The target is a recombinase family protein from Anaerotignum, possibly a single domain of it. The site is a mostly helical surface with adjoining loops, and the binder is a nanobody, numbered sequentially along its chain. Every structure and binding outcome here comes from a model; none has been measured.

Target sequence: MQRHIPLGYCVAQGKAQIDPENSQVVQAIYQAYDNGASCNAIAKDLTAKGIRTANQKAVWHCCMVGKILENKKYLGDGFYPKMIEEALFQRVQNRRKERAEKLGKSKHPKRA

Starting nanobody: QVQLVESGGGLVQSGDSLRLSCTASGRLFIFGTVGWYRQAPGKRRELVADISLLDLTNYADSVKGRFTISRDNTKDTVYLQMNSLKPEDTAVYYCNAKRQNSDEEYWGKGTQVTVSS

Co-folded model of the target and the binder:
């Protein structure tokens, strides 16, 4: 059973709808990452601006930003309306993959 | 329904500075992109600058280095600091606010900026 509605959506009349305020936060997170910001930098900026997490906490952590950036529900499906354009989502995934591969290569090298 | 009210326009000399303000009648936070457009007589309205919720900015090439946009969501206000003004900056300046994923867009009535040589 899913216990979380992704940030940027609300449920009304049995359907997911775009939350007019929090959807703008999701958009801004994607745009900032696409423009080169790290998850940690985005989390610090959100915290400094007083923007609340999905669970109404005051402090953002980079893992929370990462979970938003990976969430395919923002492309839209049978329940969640589309929020993030496919081109933007794909650019973000490409950058996430590149950064993860560099980290894995430098810290957890594969055996020959 | 949101109303945008500009202020700070006027007549100045070349080289002077002006600061435009635009105050929203509702929370500016609900708009992902806010900014300034301008329209000179006989020309199309053009983007001057915009700013995202997380302060990602865009500027027209003609104003880069001279103009600075900022937003203060606690005051529901967006600012345009215009330095080193030139006669070609003469235009009506319009405040604009857009909600992402929506056709929801608002325009102010505009404020005249006139830069004499």
């Amino acid at each position: 059973m899913q216990r979380h509605i992704p940030l940027g959506y609300c449920v009304a009349q049995g359907k997911a709808q775009i939350d007019p305020e929090n959807s703008q936060v999701v958009q801004a997170i994607y745009q900032a990452y696409d423009n080169g910001a790290s998850c940690n930098a985005i989390a610090k900026d959100l915290t400094a601006k007083g923007i609340r997490t999905a669970n109404q906490k005051a402090v953002w952590h980079c893992c929370m930003v990462g979970k938003i950036l990976e969430n395919k529900k923002y492309l839209g499906d049978g329940f969640y309306p589309k929020m993030i354009e496919e081109a933007l989502f794909q650019r973000v995934q490409n950058r996430r993959k590149e950064r993860a591969e560099k980290l894995g290569k430098s810290k957890h090298p594969k055996r020959a | 329904q949101v109303q945008l009210v500009e202020s700070g326009g006027g007549l100045v000399q070349s080289g002077d500075s002006l600061r435009l303000s635009c105050t929203a009648s509702g929370r500016l936070f609900i708009f992902g992109t806010v900014g300034w457009y301008r329209q000179a007589p006989g020309k199309r309205r053009e983007l001057v600058a915009d700013i995202s919720l997380l302060d990602l900015t865009n500027y027209a090439d003609s104003v880069k280095g001279r103009f600075t946009i900022s937003r203060d969501n606690t005051k529901d206000t967006v600012y345009l600091q215009m330095n080193s003004l030139k006669p070609e900056d003469t235009a009506v300046y319009y405040c604009n606010a857009k909600r992402q994923n929506s056709d929801e867009e608002y325009w102010g009535k505009g404020t005249q900026v006139t830069v004499s040589s």

At the start, in the binder's CDR1, Arg27 forms a salt bridge with target Glu21, Phe29 and Ile30 rest against that glutamate, and Gly32 makes a backbone hydrogen bond to target Gln24. In CDR2, Leu53 and Leu54 cover a hydrophobic patch around target Ala28, Asp55 pairs with target Lys49, and Leu56 lies against target Gln31 and Asn35. In CDR3, Arg99, Gln100 and Asn101 reach target Pro20, Gln24, Gln27 and Met83. Each mutant changes the binder and is compared with the current lead, the best design so far, initially this one.

I'm curious what you think: do Arg27 to Leu, Phe31 to Leu and Leu54 to His leave the target bound more firmly in the model?

Result: No, far less firmly, by prediction, and with no reliable pose. Leu27 cannot keep the salt bridge to target Glu21, Phe31 only grazed target Gln24, and His54 puts a polar ring where leucine met target Ala28, Ile29, Leu46 and Lys49. Any of the three could be responsible.

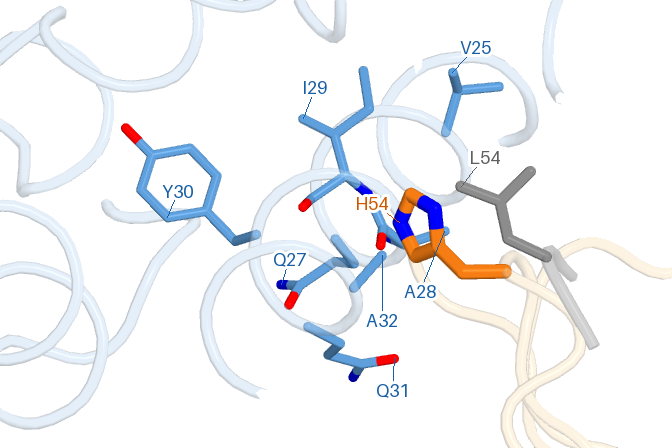
Leu54 to His, overlaid on the earlier pose near target Ala28 and Ile29, with the old side chain gray, the new one orange and target residues blue. These views use one predicted model apiece and draw its polar contacts as dashes; the discussion ignores those that don't recur across predictions.

Does the Ile30 to Leu mutant weaken or strengthen the predicted association with the target?

Result: It does neither, and the lead stands. Leucine, an isomer of isoleucine, rests against target Glu21 just as before. Elsewhere, binder Leu56 loses touch with target Gln31 and binder Arg99 loses its hydrogen bond to the backbone of target Pro20, at no evident cost.

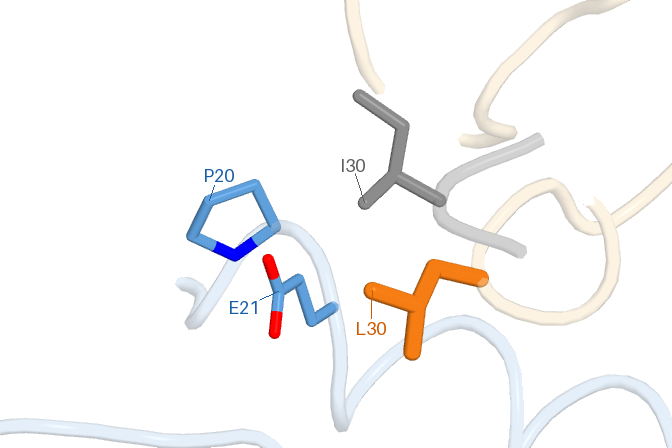
Ile30 to Leu beside target Pro20 and Glu21.

Is Asn101 to Trp, in CDR3, expected to be deleterious to binding?

Result: Yes, it is predicted to be deleterious, and the model cannot place the binder with confidence. The asparagine hydrogen-bonded to target Gln27 and to the backbone of target Met83. A bulky indole probably cannot reproduce the fit of that small amide.

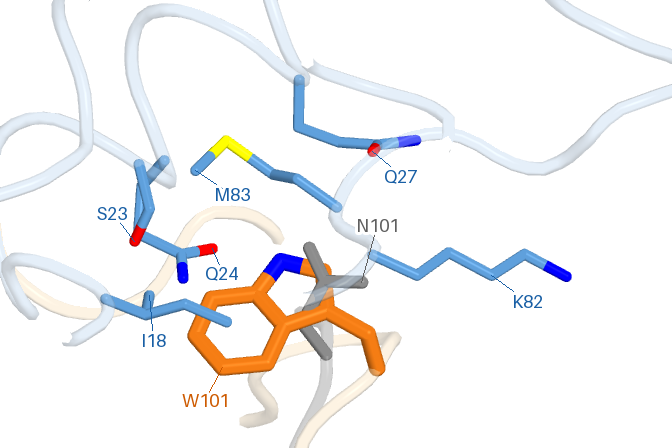
Asn101 to Trp near target Gln27 and Met83.

Does Phe31 to Ser, in CDR1, reduce the binder's predicted affinity?

Result: Yes, modelled affinity falls sharply, and no dependable pose remains. Phe31 only brushed target Gln24, so its contacts do not explain the loss. Perhaps the ring supports the shape of CDR1, a job serine is too small to do.

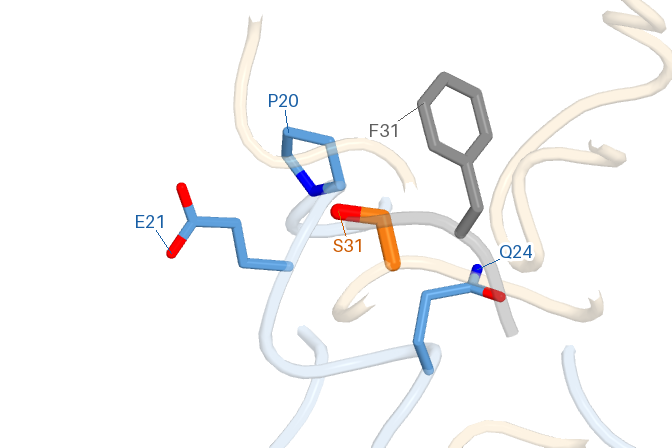
Phe31 to Ser, overlaid on the earlier pose near target Pro20, Glu21 and Gln24.

Good or bad for predicted binding: Leu56 to Pro?

Result: Very bad, in the model, which finds no convincing placement. The leucine lay against target Gln31 and Asn35. Proline shortens that reach, removes a backbone NH and restricts the chain, so it may distort CDR2.

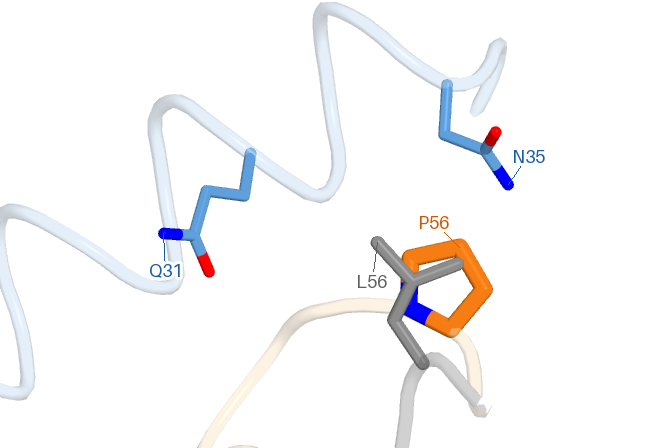
Leu56 to Pro, overlaid on the earlier pose beside target Gln31 and Asn35.

What is your view: does Phe29 to Ser leave the target held more firmly in the model than the current lead does?

Result: Yes, more firmly, as predicted binding goes, and this becomes the current lead. The ring lay against target Glu21, Val25 and Ile51; serine instead hydrogen-bonds to Glu21. A hydroxyl plausibly suits that carboxylate better, enough to outweigh the lost packing, including that of binder Leu54 against target Lys49.

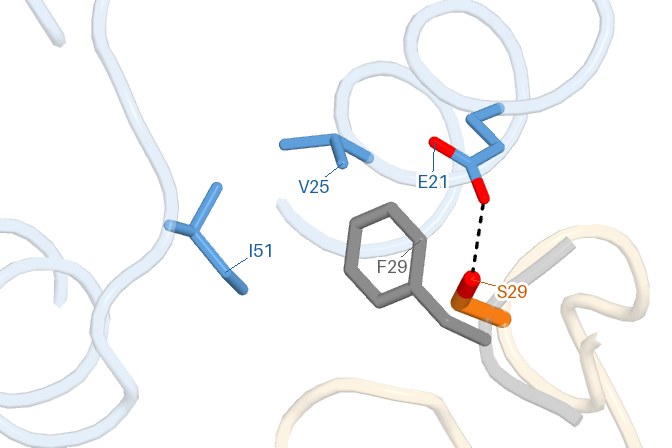
Phe29 to Ser with target Glu21, Val25 and Ile51.

Does Leu56 to Ile weaken or strengthen the modelled association?

Result: It weakens it in the prediction. Isoleucine touches target Ala32 in place of Gln31 and Asn35, and binder Arg99 loses its bond to the backbone of target Pro20. That bond also vanished harmlessly with Ile30 to Leu, so the shifted packing at position 56 is the likelier cause.

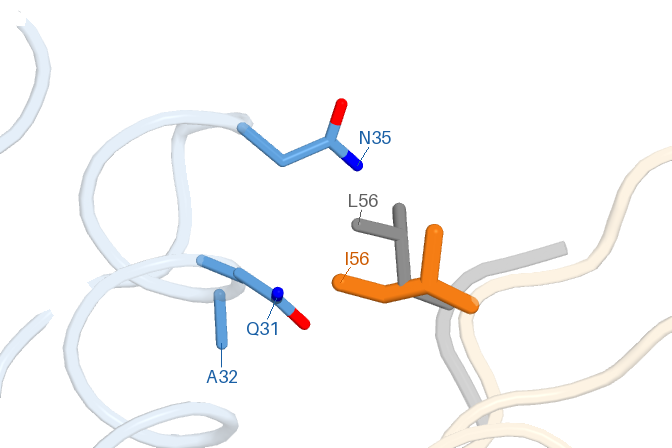
Leu56 to Ile among target Gln31, Ala32 and Asn35.

Is the combination of Ser29 to Phe, Gly32 to Ser and Gln100 to Phe predicted to be deleterious?

Result: Yes, severely so in the model, with no trustworthy pose. Restoring Phe29 removes the hydroxyl that bonded to target Glu21. Gly32 and Gln100 both made backbone hydrogen bonds to target Gln24, and Gln100 also leaned on target Gln27. New side chains might disturb that arrangement, but the effects cannot be separated.

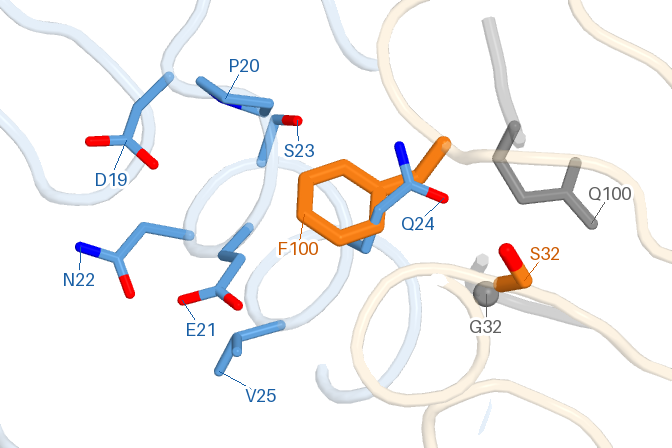
Gln100 to Phe and Gly32 to Ser, overlaid on the earlier pose near target Pro20 and Gln24.

Do Arg27 to His, Ile30 to Asn and Leu53 to Trp reduce the expected affinity?

Result: Yes, predicted affinity drops steeply and the pose becomes uncertain. Histidine, shorter and mostly neutral, is a poor substitute in the salt bridge to target Glu21, and Asn30 offers less nonpolar surface to the same residue. Tryptophan may crowd target Gln24 and Val25, where Leu53 sits in the current lead. No single culprit is isolated.

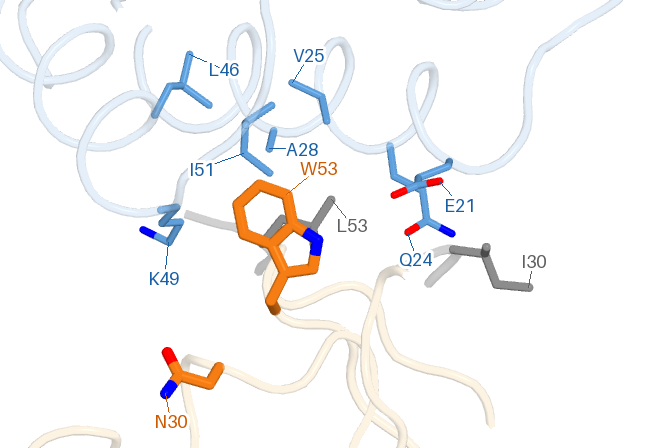
Leu53 to Trp and Ile30 to Asn near target Glu21, Gln24 and Val25.

Good or bad for modelled binding: Ser52 to Tyr, Leu56 to Phe and Asn101 to Asp?

Result: Decidedly bad, by prediction, and no pose is reliable. Ser52 only skimmed target Gln31, and Leu56 met Gln31 and Asn35, so two rings may overfill that space. Asn101, in this lead only lightly touching target Gln27, Met83 and Glu85, gains a negative charge that Glu85 could repel.

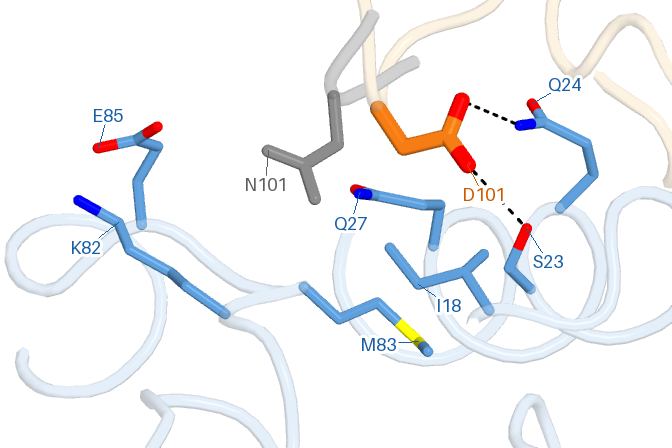
Asn101 to Asp near target Gln27, Met83 and Glu85.

I would welcome your guess: do Gly32 to Ser, Gln100 to Phe and Asn101 to Gly give a firmer predicted hold on the target?

Result: No, the computed hold is much weaker, without a credible pose. The backbone bonds from positions 32 and 100 to target Gln24 are again at stake, and Gly101 may loosen CDR3. Ser29 is intact here, which casts suspicion on the repeated pair of mutations without convicting either.

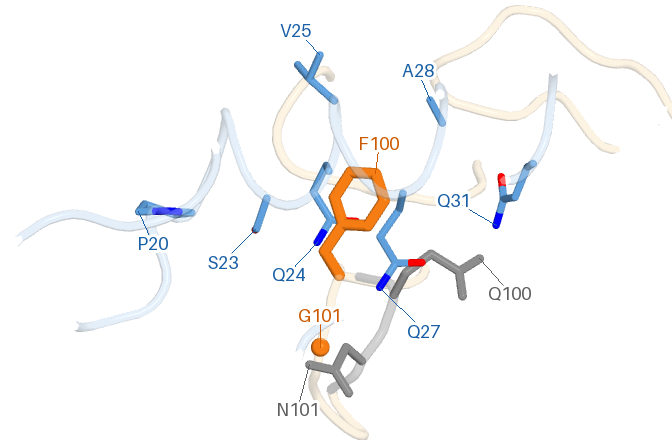
Gln100 to Phe and Asn101 to Gly, overlaid on the earlier pose near target Gln24 and Gln27.

Does the Asp55 to Trp mutant weaken or strengthen the computed association?

Result: It greatly weakens it in the model, leaving the binder's position unresolved. Asp55 formed a salt bridge with target Lys49, which an uncharged indole cannot do. As this mutation comes alone, the position clearly matters, though added bulk may contribute alongside lost charge.

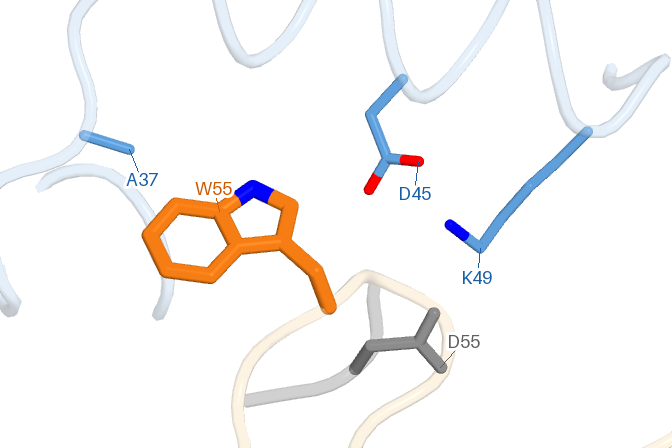
Asp55 to Trp near target Asp45 and Lys49.

Are Ile30 to Leu, Phe31 to Tyr and Leu56 to Thr together expected to be deleterious?

Result: No; they are predicted to be advantageous, and all three enter the current lead. Leu30 now meets target Pro20 as well as Glu21. Tyr31 keeps an aromatic ring and still only grazes target Gln24. Thr56 gives up target Gln31 but stays against Asn35, whose amide may suit a small polar neighbor. Leu30 alone was neutral in an earlier background, but the credit here cannot be divided.

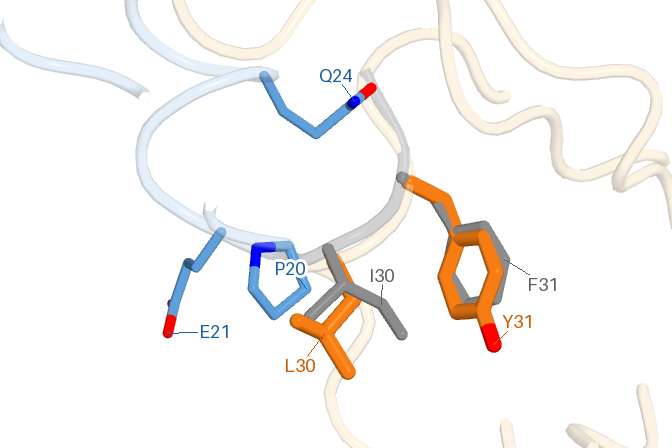
Ile30 to Leu and Phe31 to Tyr with target Pro20, Glu21 and Gln24.

Do Leu54 to Phe, Thr56 to Val and Asn101 to Thr reduce the modelled affinity?

Result: Yes, they are predicted to reduce it greatly, and the placement is unreliable. Phenylalanine may be too large for the spot Leu54 fills among target Ala28, Ile29 and Leu46. Valine removes the hydroxyl beside target Asn35, and Thr101 replaces an amide that rested on target Met83. Each is a possible cause.

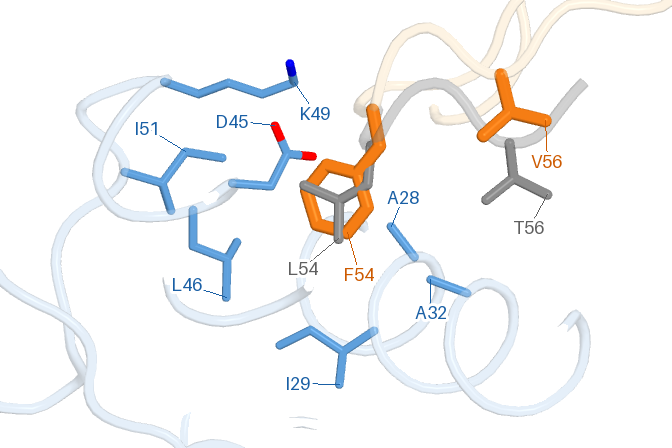
Leu54 to Phe and Thr56 to Val near target Ala28, Ile29, Ala32 and Leu46.

Good or bad for predicted binding: Gly32 to Asn?

Result: Good, according to the model, and it becomes the current lead. The backbone hydrogen bond to target Gln24 survives, while the new side chain nestles against target Gln24 and Ala28 and hydrogen-bonds to target Gln31. Asparagine seems to fill space that glycine left empty. Position 32 therefore has room for a side chain, which points, tentatively, to Phe100 in the earlier Ser32 mutants.

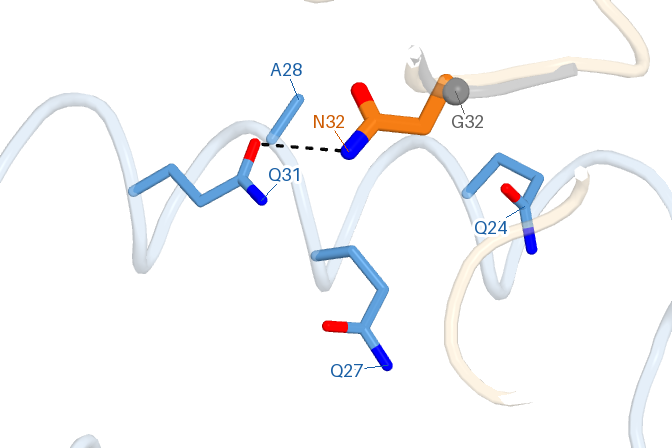
Gly32 to Asn with target Gln24, Ala28 and Gln31.

I'm curious again: do Asn32 to Gly, Leu54 to Phe and Gln100 to Phe leave the target more firmly bound in the model?

Result: No, predicted binding is far weaker, with no settled pose. Glycine surrenders the side-chain contacts with target Gln24, Ala28 and Gln31. Yet earlier leads docked with Gly32, so the rings are the stronger suspects, one facing target Ile29 and Leu46, the other target Gln24 and Gln27.

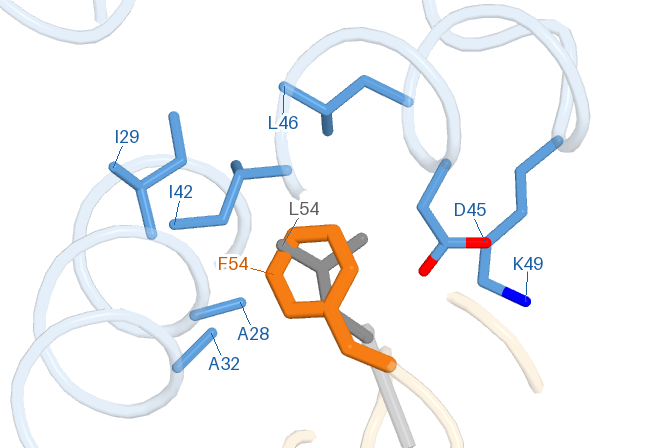
Leu54 to Phe near target Ala28, Ile29 and Leu46.

Does the mutant with Leu30 to Phe, Ser52 to Gly and Leu53 to Asn weaken or strengthen the predicted association?

Result: It weakens it markedly in the model, and the pose is in doubt. Phe30 adds bulk where leucine met target Pro20 and Glu21. Ser52 scarcely reached target Ala28 and Gln31, though glycine could make CDR2 floppier. Asn53 trades away the nonpolar surface that lay on target Gln24 and Val25. Their shares are unknown.

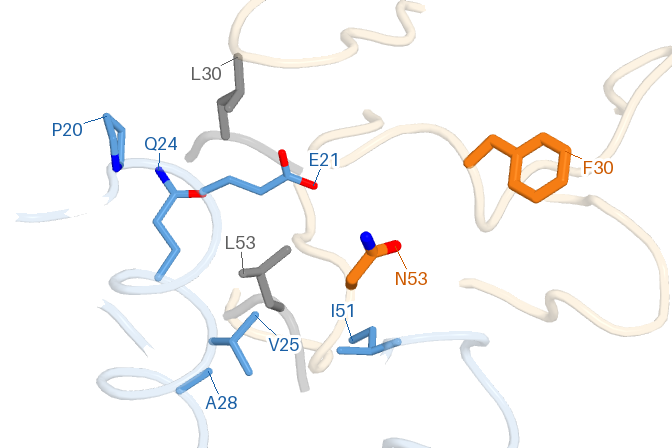
Leu53 to Asn and Leu30 to Phe near target Pro20, Glu21, Gln24 and Val25.

Are Leu30 to Asn, Leu53 to Tyr and Asn101 to Met predicted to be deleterious?

Result: Yes, strongly deleterious in the model, again without a secure pose. Asn30 may pack poorly on target Pro20 and Glu21, and Tyr53 may crowd target Gln24 and Val25. Methionine lacks the amide with which Asn101 could hydrogen-bond to the backbone of target Met83. Once more, blame cannot be assigned singly.

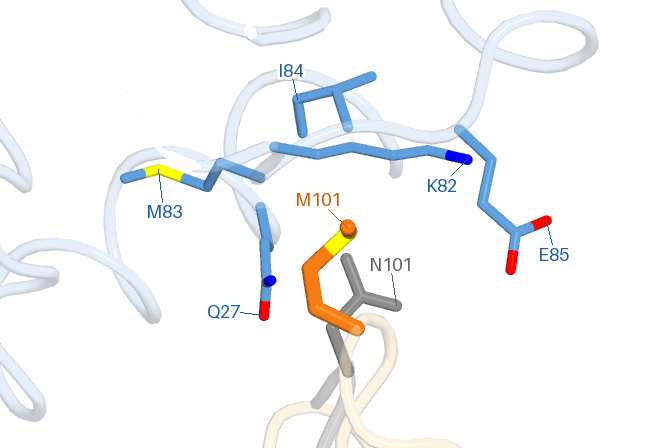
Asn101 to Met near target Gln27, Met83 and Glu85.

The best design overall is the lead that gained Asn32, carrying Phe29 to Ser, Ile30 to Leu, Phe31 to Tyr, Gly32 to Asn and Leu56 to Thr. It is predicted to bind far better than the start, and its interface is modelled with confidence.

Final nanobody: QVQLVESGGGLVQSGDSLRLSCTASGRLSLYNTVGWYRQAPGKRRELVADISLLDTTNYADSVKGRFTISRDNTKDTVYLQMNSLKPEDTAVYYCNAKRQNSDEEYWGKGTQVTVSS

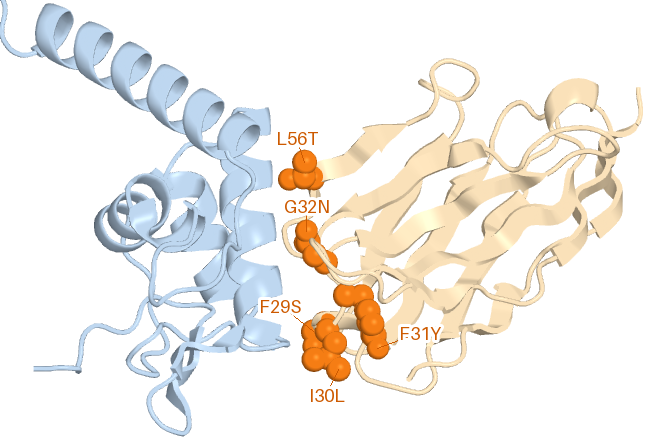
The final complex, with the target pale blue, the binder pale orange and side chains that differ from the start as orange spheres.

So what does this target want? The predictions favor modest polar side chains that hydrogen-bond to its exposed helix: binder Ser29 for target Glu21, and binder Asn32 for target Gln31, with its backbone holding Gln24. Each improves predicted binding on its own. They also favor keeping binder Asp55 opposite target Lys49, despite the like charge of nearby target Asp45, and binder Asn101 beside target Met83. Binder position 31 appears to need an aromatic ring despite its slight contact, and position 56 accepts leucine or threonine against target Asn35.

The rest of the favored interface is supported less directly, since its losses come only in combined mutants. Binder Arg27 pairs with target Glu21, aliphatic side chains at binder positions 30, 53 and 54 cover target Pro20, Val25, Ala28, Ile29 and Leu46, and binder Gln100 holds target Gln24 and Gln27. Binder Arg99, never mutated, bonds to the backbone of target Pro20.

The predictions disfavor tryptophan at binder positions 55 and 101, serine at 31, and proline or isoleucine at 56. More tentatively, they warn against aromatic rings at 53, 54 and 100. On this surface, a well-placed hydrogen bond appears to be worth more than extra bulk.